Biochemist: The feature that stands out on this tetratricopeptide repeat-containing protein from Selenomonas ruminantium is a tyrosine on a helix, with greasy side chains on one side and acidic ones on the other. The binder is a nanobody, and each chain is numbered sequentially from its first residue.

Target: MNDSKEVAAYFNRGVCYMQMKSYTNALNDFNVAITINPKFANGYLYYMRGNTYGILGDFDKAIVDHKKALEINPNFEEARRSLQADYENMKMRG

Starting nanobody: QVQLVESGGGSVQAGGSLRLSCAASGRFFSIFSMAWFRQAPGKERENVAVIDRVEGSTYYAESVKGRFTISRDNAKNTVYLQMNSLKPEDTAVYYCAANSEYNGGARRPEDFSYWGQGTQVTVSS

Predicted complex (target, then binder):
């Protein structure tokens, strides 16, 4: 019944950890939130986890998550731009 | 970390129009809602309009319904307030606010994490 409040709490704490540069803690909270409701916040949940993976240099996982965000919300321009950046960043690792 | 920069304020005669803009810049991962607040001399800061960037829904204070329109350009992280049919009672400092935490019901000043410096709107009779 209160899944929406619980997922929001984990999501918001994950976002707070991102601001604090506590990326591993952010991932942990986003993972829990995804387990509770993977469609929470109309694609922003996967968008944020993808951004976290991108910061950590895991561009493969960033791409997967940003694509999932676009699958949930096809009009999510920020996710589309982040996905483009993921591909570009992956090429530059080479 | 997020900076909000307002523009578009000024002086106008009653019945006139102004368009306020607020652009978000700096280091941020998401802004879930943006809002306009205003504060007239001797009054508390009050919510004027809110736009939810996740769902696209809008909220307006009763005193501005039908006259003000909040809108967004997500590509530029910018929100606008079109103010039509302005009245002397609309005279105030207008503040842009943003929330980087997801709260679909954000209405109160404490629901918003980032604030602009304010821009003066003066409506003379």
């Amino acid at each position: 019944m209160n899944d929406s409040k619980e997922v929001a709490a984990y999501f918001n704490r994950g976002v707070c950890y991102m601001q604090m540069k506590s990326y591993t803690n952010a991932l942990n909270d986003f993972n829990v939130a995804i387990t509770i409701n993977p469609k929470f916040a109309n694609g922003y949940l996967y968008y944020m986890r993808g951004n976290t993976y991108g910061i950590l240099g895991d561009f493969d996982k960033a791409i997967v998550d940003h694509k999932k965000a676009l699958e949930i919300n096809p009009n999510f321009e920020e996710a589309r731009r982040s996905l483009q950046a993921d591909y570009e960043n992956m090429k530059m690792r080479g | 970390q997020v900076q909000l920069v307002e523009s578009g304020g000024g002086s106008v005669q009653a019945g006139g129009s102004l368009r306020l803009s607020c652009a978000a810049s700096g280091r941020f991962f998401s802004i879930f809602s943006m809002a306009w607040f205003r504060q007239a001399p001797g009054k508390e800061r009050e919510n004027v309009a809110v736009i939810d960037r996740v769902e696209g829904s809008t909220y307006y204070a009763e005193s501005v319904k039908g006259r003000f329109t909040i809108s967004r350009d997500n590509a530029k992280n910018t929100v606008y307030l079109q103010m039509n049919s302005l009245k002397p009672e609309d005279t105030a400092v207008y503040y842009c606010a943003a929330n980087s935490e997801y709260n679909g019901g954000a209405r109160r000043p404490e629901d918003f994490s980032y604030w602009g410096q304010g821009t003066q709107v003066t409506v003379s009779s």

How does the starting design use that tyrosine?

Structural biologist: It is Y44, and the binder's F32 and V54 both rest against it. F32 also meets the target's F11, while V54 adds A41 and a backbone hydrogen bond to N42. Nearby, binder F29 sits among M18, Q19, M48 and I55, and binder Y102 covers F11, F40 and A41 with a backbone hydrogen bond to N12. Binder R53 forms a salt bridge with the target's E78, but R27 lies near K21, a like charge. All of this, structures and outcomes alike, is computed rather than measured, so real binding could turn out differently.

Biochemist: The first round joins two substitutions, F29V+Y102S, in CDR1 and CDR3. What happens?

Structural biologist: The pair is a poorer predicted binder, so the starting design remains the reference. The model gives no pose firm enough to read new contacts from. A plausible reason is that both substitutions shrink an aromatic side chain on a greasy surface, but the round can't say which matters more.

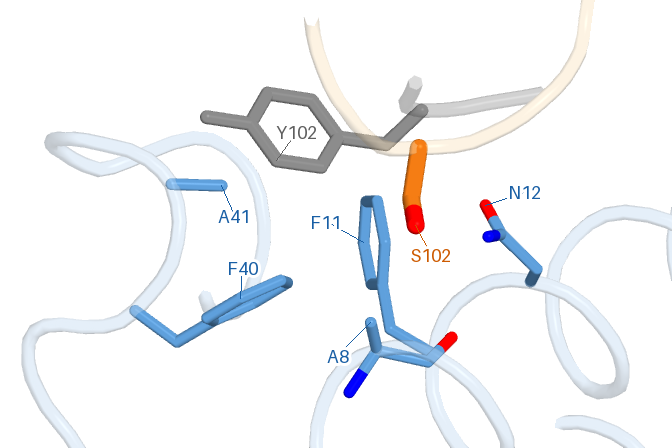
Close-up of Y102S laid onto the earlier design's pose, with the old side chain gray, the new one orange and the target's A8, F11, N12, F40 and A41 blue. These views use one predicted model apiece and draw its polar contacts as dashes; the text goes by what most predictions agree on, which may be fewer bonds.

Biochemist: Next is S33A+R53F. S33 has no steady contact, but R53 holds that salt bridge with E78. Does the pair pay?

Structural biologist: It is expected to help, and it becomes the new reference. F53 only grazes the target's Y44, and A33 still has no steady contact. Meanwhile binder R72 takes up the salt bridge with E78, F32 reaches V15, and A75 makes a backbone hydrogen bond to R81. Perhaps the swap costs little because E78 keeps a positively charged partner.

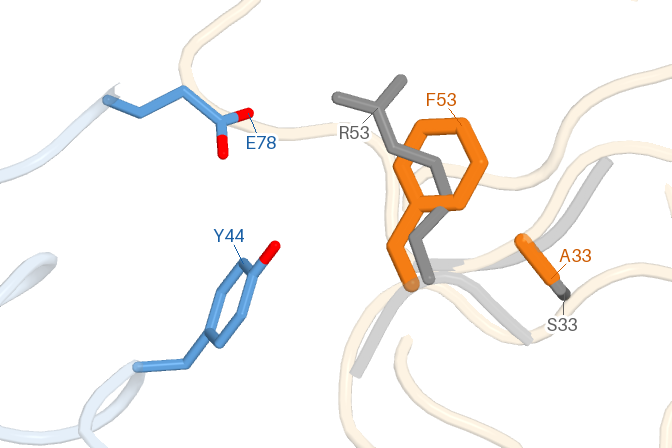
Close-up of R53F and S33A beside the target's Y44 and E78.

Biochemist: Now V54P+E101G. V54 touches A41 and Y44 and bonds to N42 through its backbone; E101 lies against N12.

Structural biologist: This one is predicted to be strongly damaging, and the reference stands. No dependable pose emerges. Proline restricts the backbone and glycine loosens it, so either could disturb its loop, though nothing here separates them.

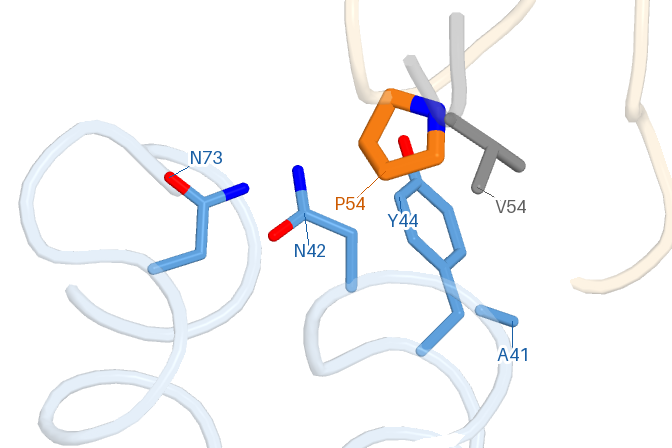
Close-up of V54P laid onto the earlier design's pose, with the target's A41, N42, Y44 and N73.

Biochemist: What of F29L+Y102W, which trades one aromatic for an aliphatic and another for a larger aromatic?

Structural biologist: It comes out as a poorer predicted binder and is dropped. L29 loses its steady contacts with M18, Q19, M48 and I55. W102 keeps F40 and the backbone bond to N12 but gives up F11. New touches by S30 on M48 and E101 on C16 don't appear to compensate, possibly because so much greasy contact is gone.

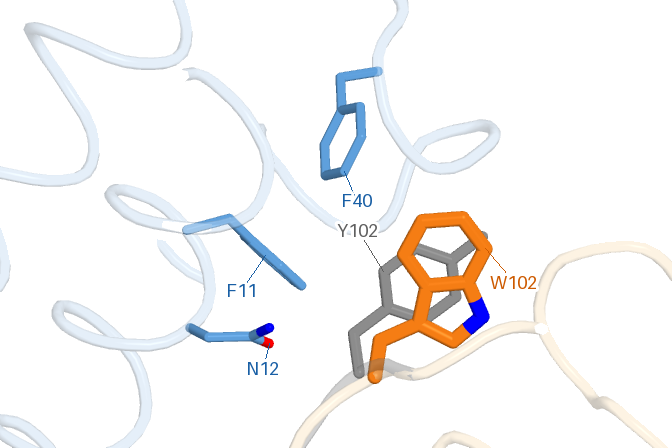
Close-up of Y102W with the target's F11, N12 and F40.

Biochemist: Then a triple, F32Y+E55D+E101V. F32 sits against F11, V15 and Y44, E55 just brushes N42, and E101 lies on N12.

Structural biologist: The triple is expected to hurt badly, so the reference is unchanged. The pose is too uncertain to show the new contacts. Tyrosine would bring a polar hydroxyl to a mostly greasy spot, which may contribute, but the three substitutions can't be untangled.

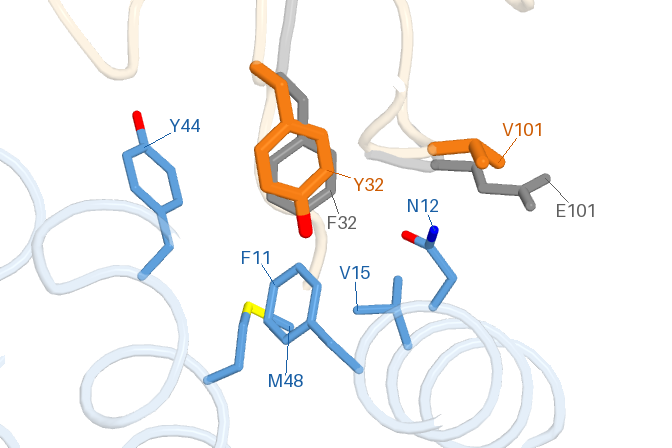
Close-up of F32Y and E101V near the target's F11, N12, V15, Y44 and M48.

Biochemist: CDR3 again, with S100V+E101V+G105D. S100 hydrogen-bonds to Q19 through both backbone and side chain, and G105 touches nothing steadily.

Structural biologist: Here the prediction is advantageous, and the triple becomes the reference. On paper, contacts are lost: V100 lightly meets V15 and Q19, V101 lightly meets N12 and C16, D105 stays clear, and A75 loses its bond to R81. Two valines may simply suit the greasy side of this surface, but the contacts don't fully explain the gain.

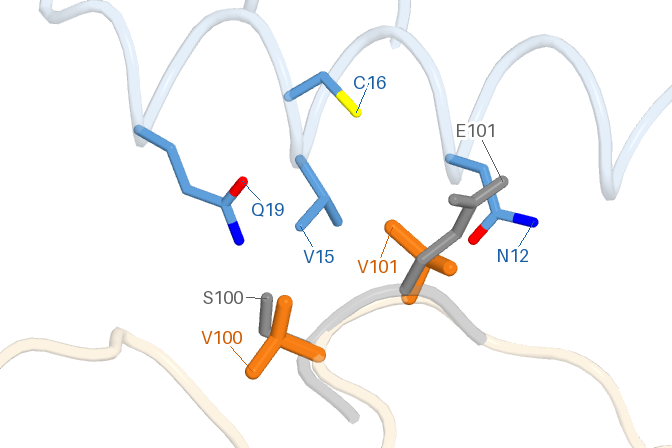
Close-up of S100V and E101V with the target's N12, V15, C16 and Q19.

Biochemist: How about R27L+F53D+V54I? That removes a positive charge near K21 and places a negative one near E78.

Structural biologist: It is a far poorer predicted binder and goes no further. D53 gains a hydrogen bond to Y44 but sits near the like-charged E78, and R72's salt bridge to E78 disappears. I54 still covers A41 and Y44 without the backbone bond to N42. Charge repulsion at E78 is a reasonable suspect, not a proven one.

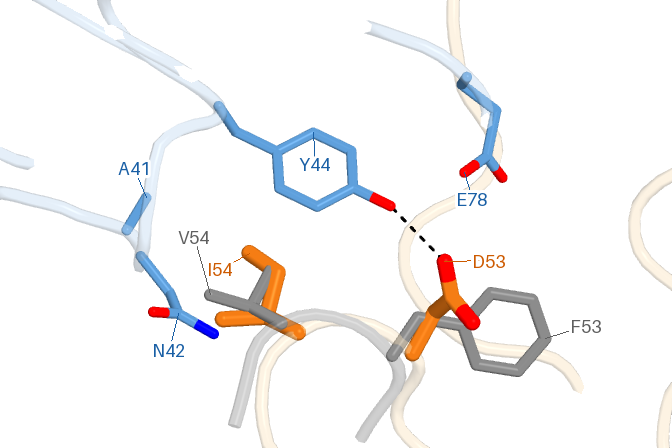
Close-up of V54I and F53D with the target's A41, N42, Y44 and E78.

Biochemist: V100I+Y102S comes next: a slightly larger aliphatic, and serine again in place of the tyrosine over F11 and F40.

Structural biologist: Together they are predicted to be severely damaging, and the reference holds. Again there is no reliable pose. Serine is too small to replace the tyrosine's ring, the likelier problem, although V100I is not cleared.

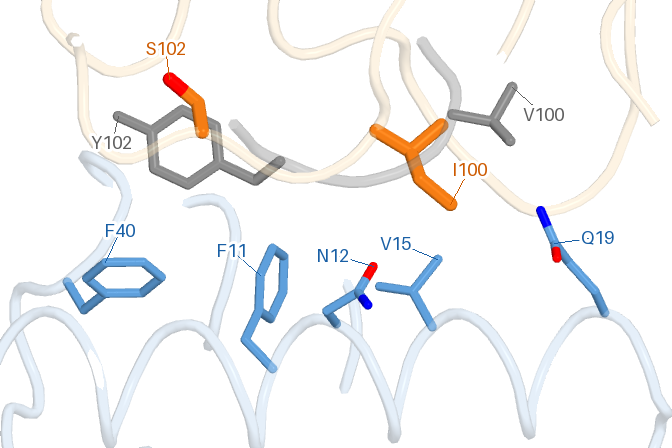
Close-up of Y102S and V100I with the target's F11, N12, V15, Q19 and F40.

Biochemist: And S30A+V54Y? S30 and V54 both lie against Y44.

Structural biologist: The model expects a large loss, so the pair is set aside. A30 still touches Y44. Y54 keeps A41 and the backbone bond to N42 but loses Y44, even as binder Y102 picks up A8. Tyrosine may be too bulky for valine's place, though the pairing leaves that open.

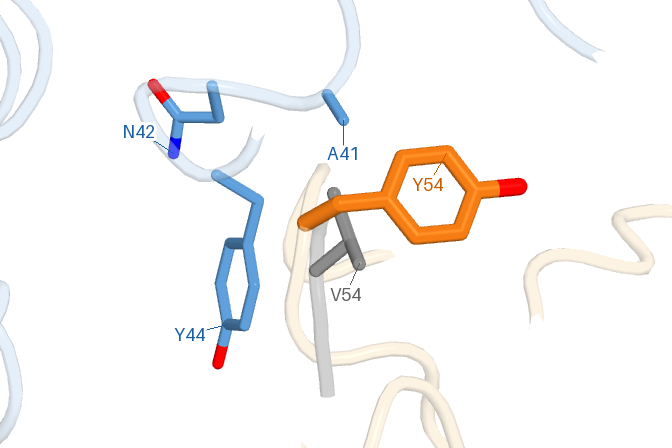
Close-up of V54Y with the target's A41, N42 and Y44.

Biochemist: F29V returns, this time with F53M.

Structural biologist: The pair is predicted to be tolerated, with little change either way, and the reference is kept. V29 holds M18, Q19 and M48, swaps I55 for V15 and adds a backbone bond to Q19. M53 grazes Y44 much as F53 did. Both newcomers are still greasy, which may be why little shifts.

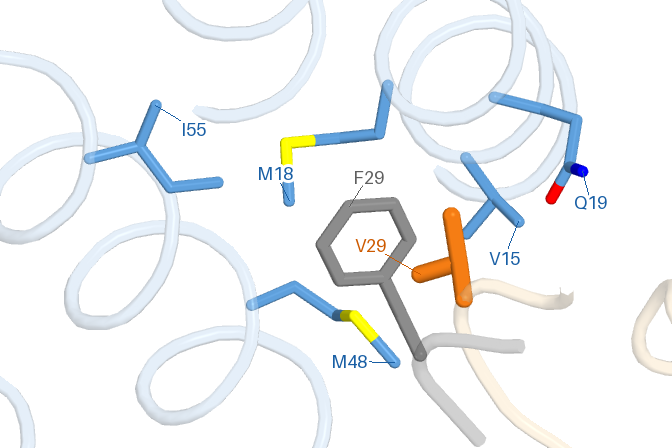
Close-up of F29V with the target's V15, M18, Q19, M48 and I55.

Biochemist: Now F32M+V100Y, one aromatic leaving and another arriving.

Structural biologist: Predicted binding is about level with the reference, which stays in place. M32 keeps F11 and Y44 but lets go of V15, while Y100 rests more fully on V15 and Q19. One contact may offset the other.

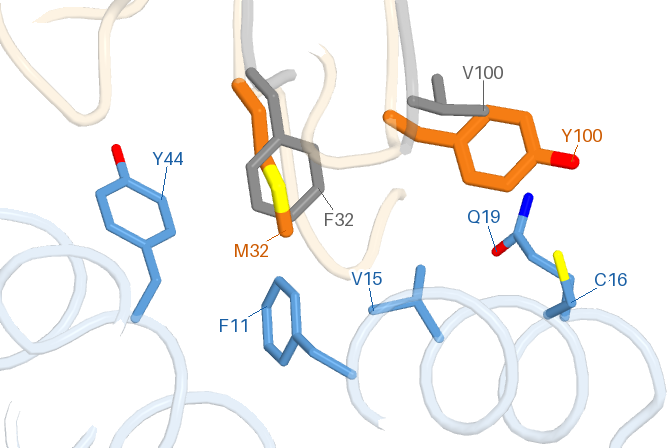
Close-up of F32M and V100Y with the target's F11, V15, C16, Q19 and Y44.

Biochemist: The same F32M appears with S30R, so a positive charge arrives where S30 meets Y44.

Structural biologist: That combination is expected to hurt a great deal, and it is not adopted. The pose can't be trusted. Since F32M has just been tolerated in other company, suspicion falls on S30R; a long, charged side chain may fit poorly among these greasy neighbors.

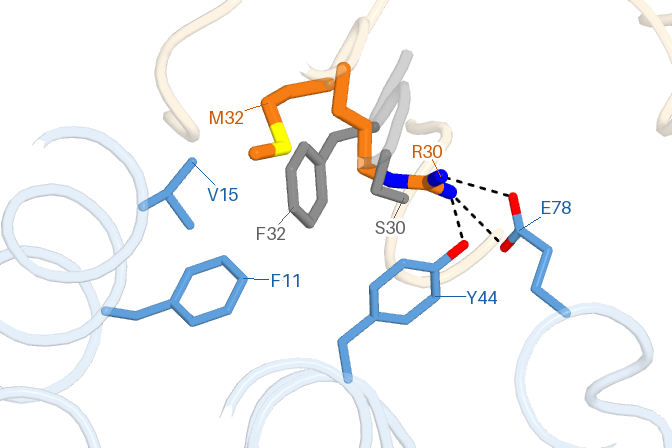
Close-up of F32M and S30R with the target's F11, V15, Y44 and E78.

Biochemist: N99S+G104E changes two CDR3 residues that have no steady contact with the target. Does it matter?

Structural biologist: It does: this is a better predicted binder and the new reference. S99 and E104 still touch nothing steadily. Elsewhere, F53 gains a backbone hydrogen bond to Y44 and A75 regains its bond to R81, while S30 drops its contact with Y44. Any effect is presumably indirect, and the contacts don't show how it arises.

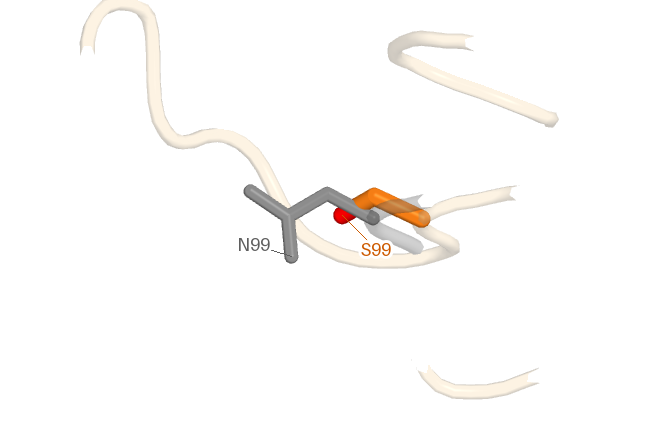
Close-up of N99S, with no target residue close enough to be drawn.

Biochemist: F32M once more, now with V100P. In this reference V100 makes a backbone hydrogen bond to Q19.

Structural biologist: No real difference is predicted, so the reference stays. P100 loses that bond but rests on Q19, and M32 keeps F11 and Y44. F53's bond to Y44 goes, while S30 gains M48 and V101 gains N12 and V15. The new greasy contacts may balance the lost bonds.

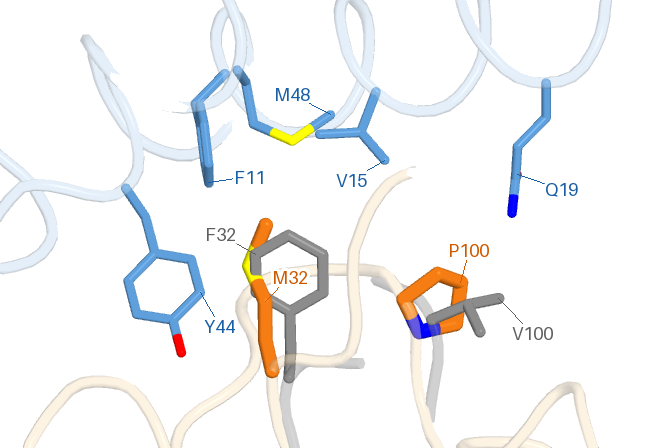
Close-up of F32M and V100P with the target's F11, V15, Q19, Y44 and M48.

Biochemist: What about F29L+F32V+V54M, three greasy-for-greasy substitutions?

Structural biologist: The trio is a poorer predicted binder and is left behind. M54 retains all of V54's contacts, and V32 loses only V15. L29, however, gives up its whole greasy cluster for a backbone bond to Y47. F28 reaches N51 and I55 and S30 reaches M48, but the backbone bonds from F53 and V100 vanish. Losing the ring at 29 may weigh most.

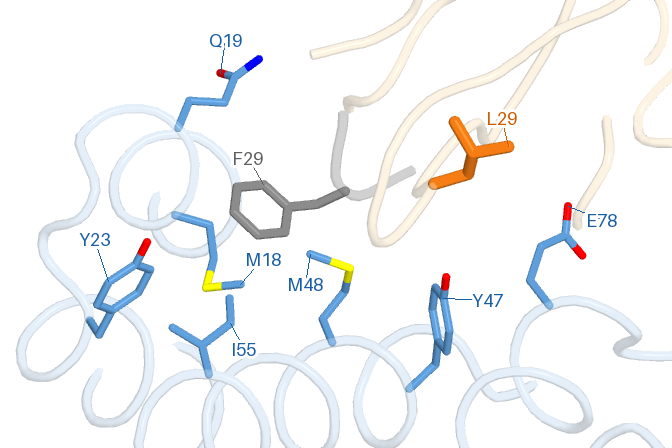
Close-up of F29L with the target's M18, Q19, Y23, Y47, M48, I55 and E78.

Biochemist: F32R+F53H+Y102D puts polar or charged groups at three aromatic positions. The outcome?

Structural biologist: Strongly damaging, by the prediction, and the reference is untouched. No pose is secure enough to interpret. Charged side chains at 32 and 102 would face mainly greasy surface, a likely handicap, but the shares can't be divided.

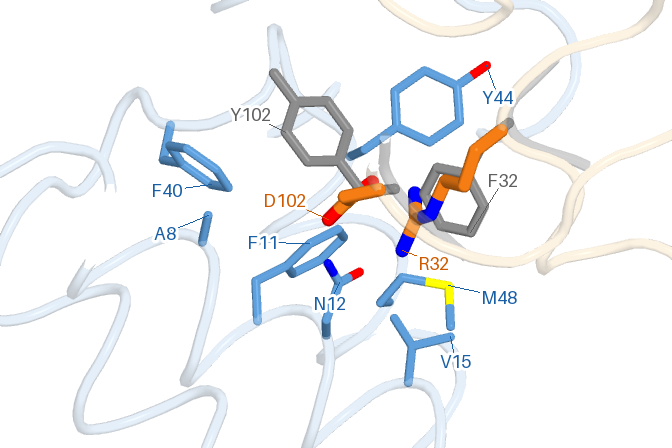
Close-up of Y102D and F32R laid onto the earlier design's pose, with the target's A8, F11, N12, V15, F40, Y44 and M48.

Biochemist: And S30I+F53W, which adds greasy bulk at both positions?

Structural biologist: It is predicted to be much poorer, so the reference survives. I30 sits more firmly on Y44, Y47 and M48, yet W53 exchanges its backbone bond to Y44 for faint touches on Y44 and E78, and F29 loses Q19. Extra bulk may push neighbors out of place, but the contacts alone don't account for so large a drop.

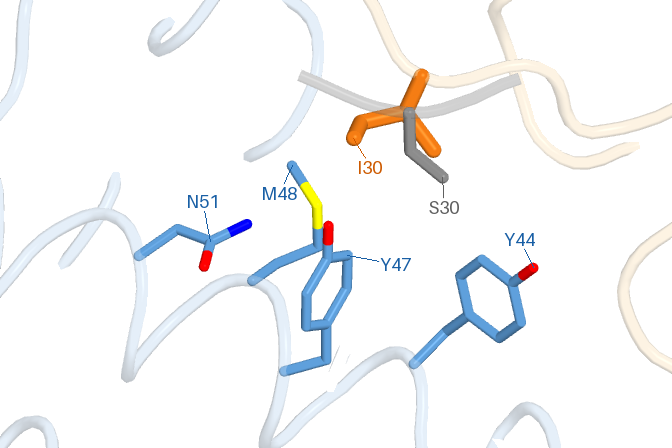
Close-up of S30I with the target's Y44, Y47, M48 and N51.

Biochemist: Which design stands at the end?

Structural biologist: The one carrying S33A+R53F+S100V+E101V+G105D+N99S+G104E, predicted to bind far better than the start.

Final design: QVQLVESGGGSVQAGGSLRLSCAASGRFFSIFAMAWFRQAPGKERENVAVIDFVEGSTYYAESVKGRFTISRDNAKNTVYLQMNSLKPEDTAVYYCAASVVYNEDARRPEDFSYWGQGTQVTVSS

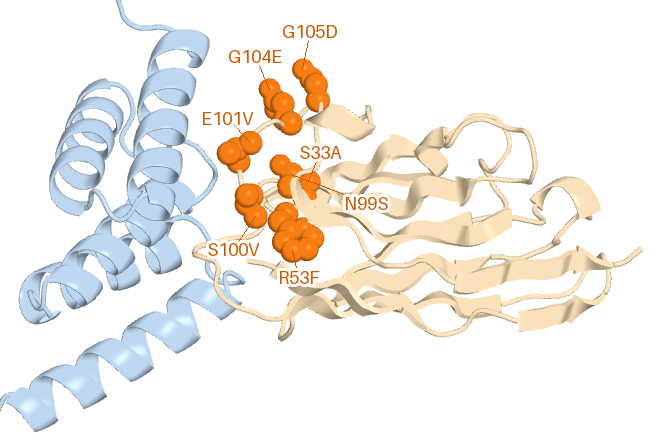
The whole final complex, with the target pale blue, the binder pale orange and the side chains that differ from the start as orange spheres.

Biochemist: So what does this target want from a binder?

Structural biologist: The predictions favor greasy side chains over its helices. At 29, phenylalanine serves well and valine is tolerated in one of two pairings; leucine fares worse in both of its combinations. At 32, phenylalanine or methionine suits F11 and Y44, while arginine and tyrosine appear only in failing combinations. At 102, keep tyrosine for F11, F40 and N12: serine, tryptophan and aspartate all sit in poorer designs.

At 54, valine covers A41 and Y44 and bonds to N42, and no combination replacing it does better. At 53, phenylalanine or methionine looks suitable; aspartate, histidine and tryptophan come with large predicted losses. Leave R72 free to pair with E78, and avoid negative charge nearby. Position 100 accepts valine, tyrosine or proline, and 30 is safest left as serine. Most substitutions were tested together, so these are leanings, not rules.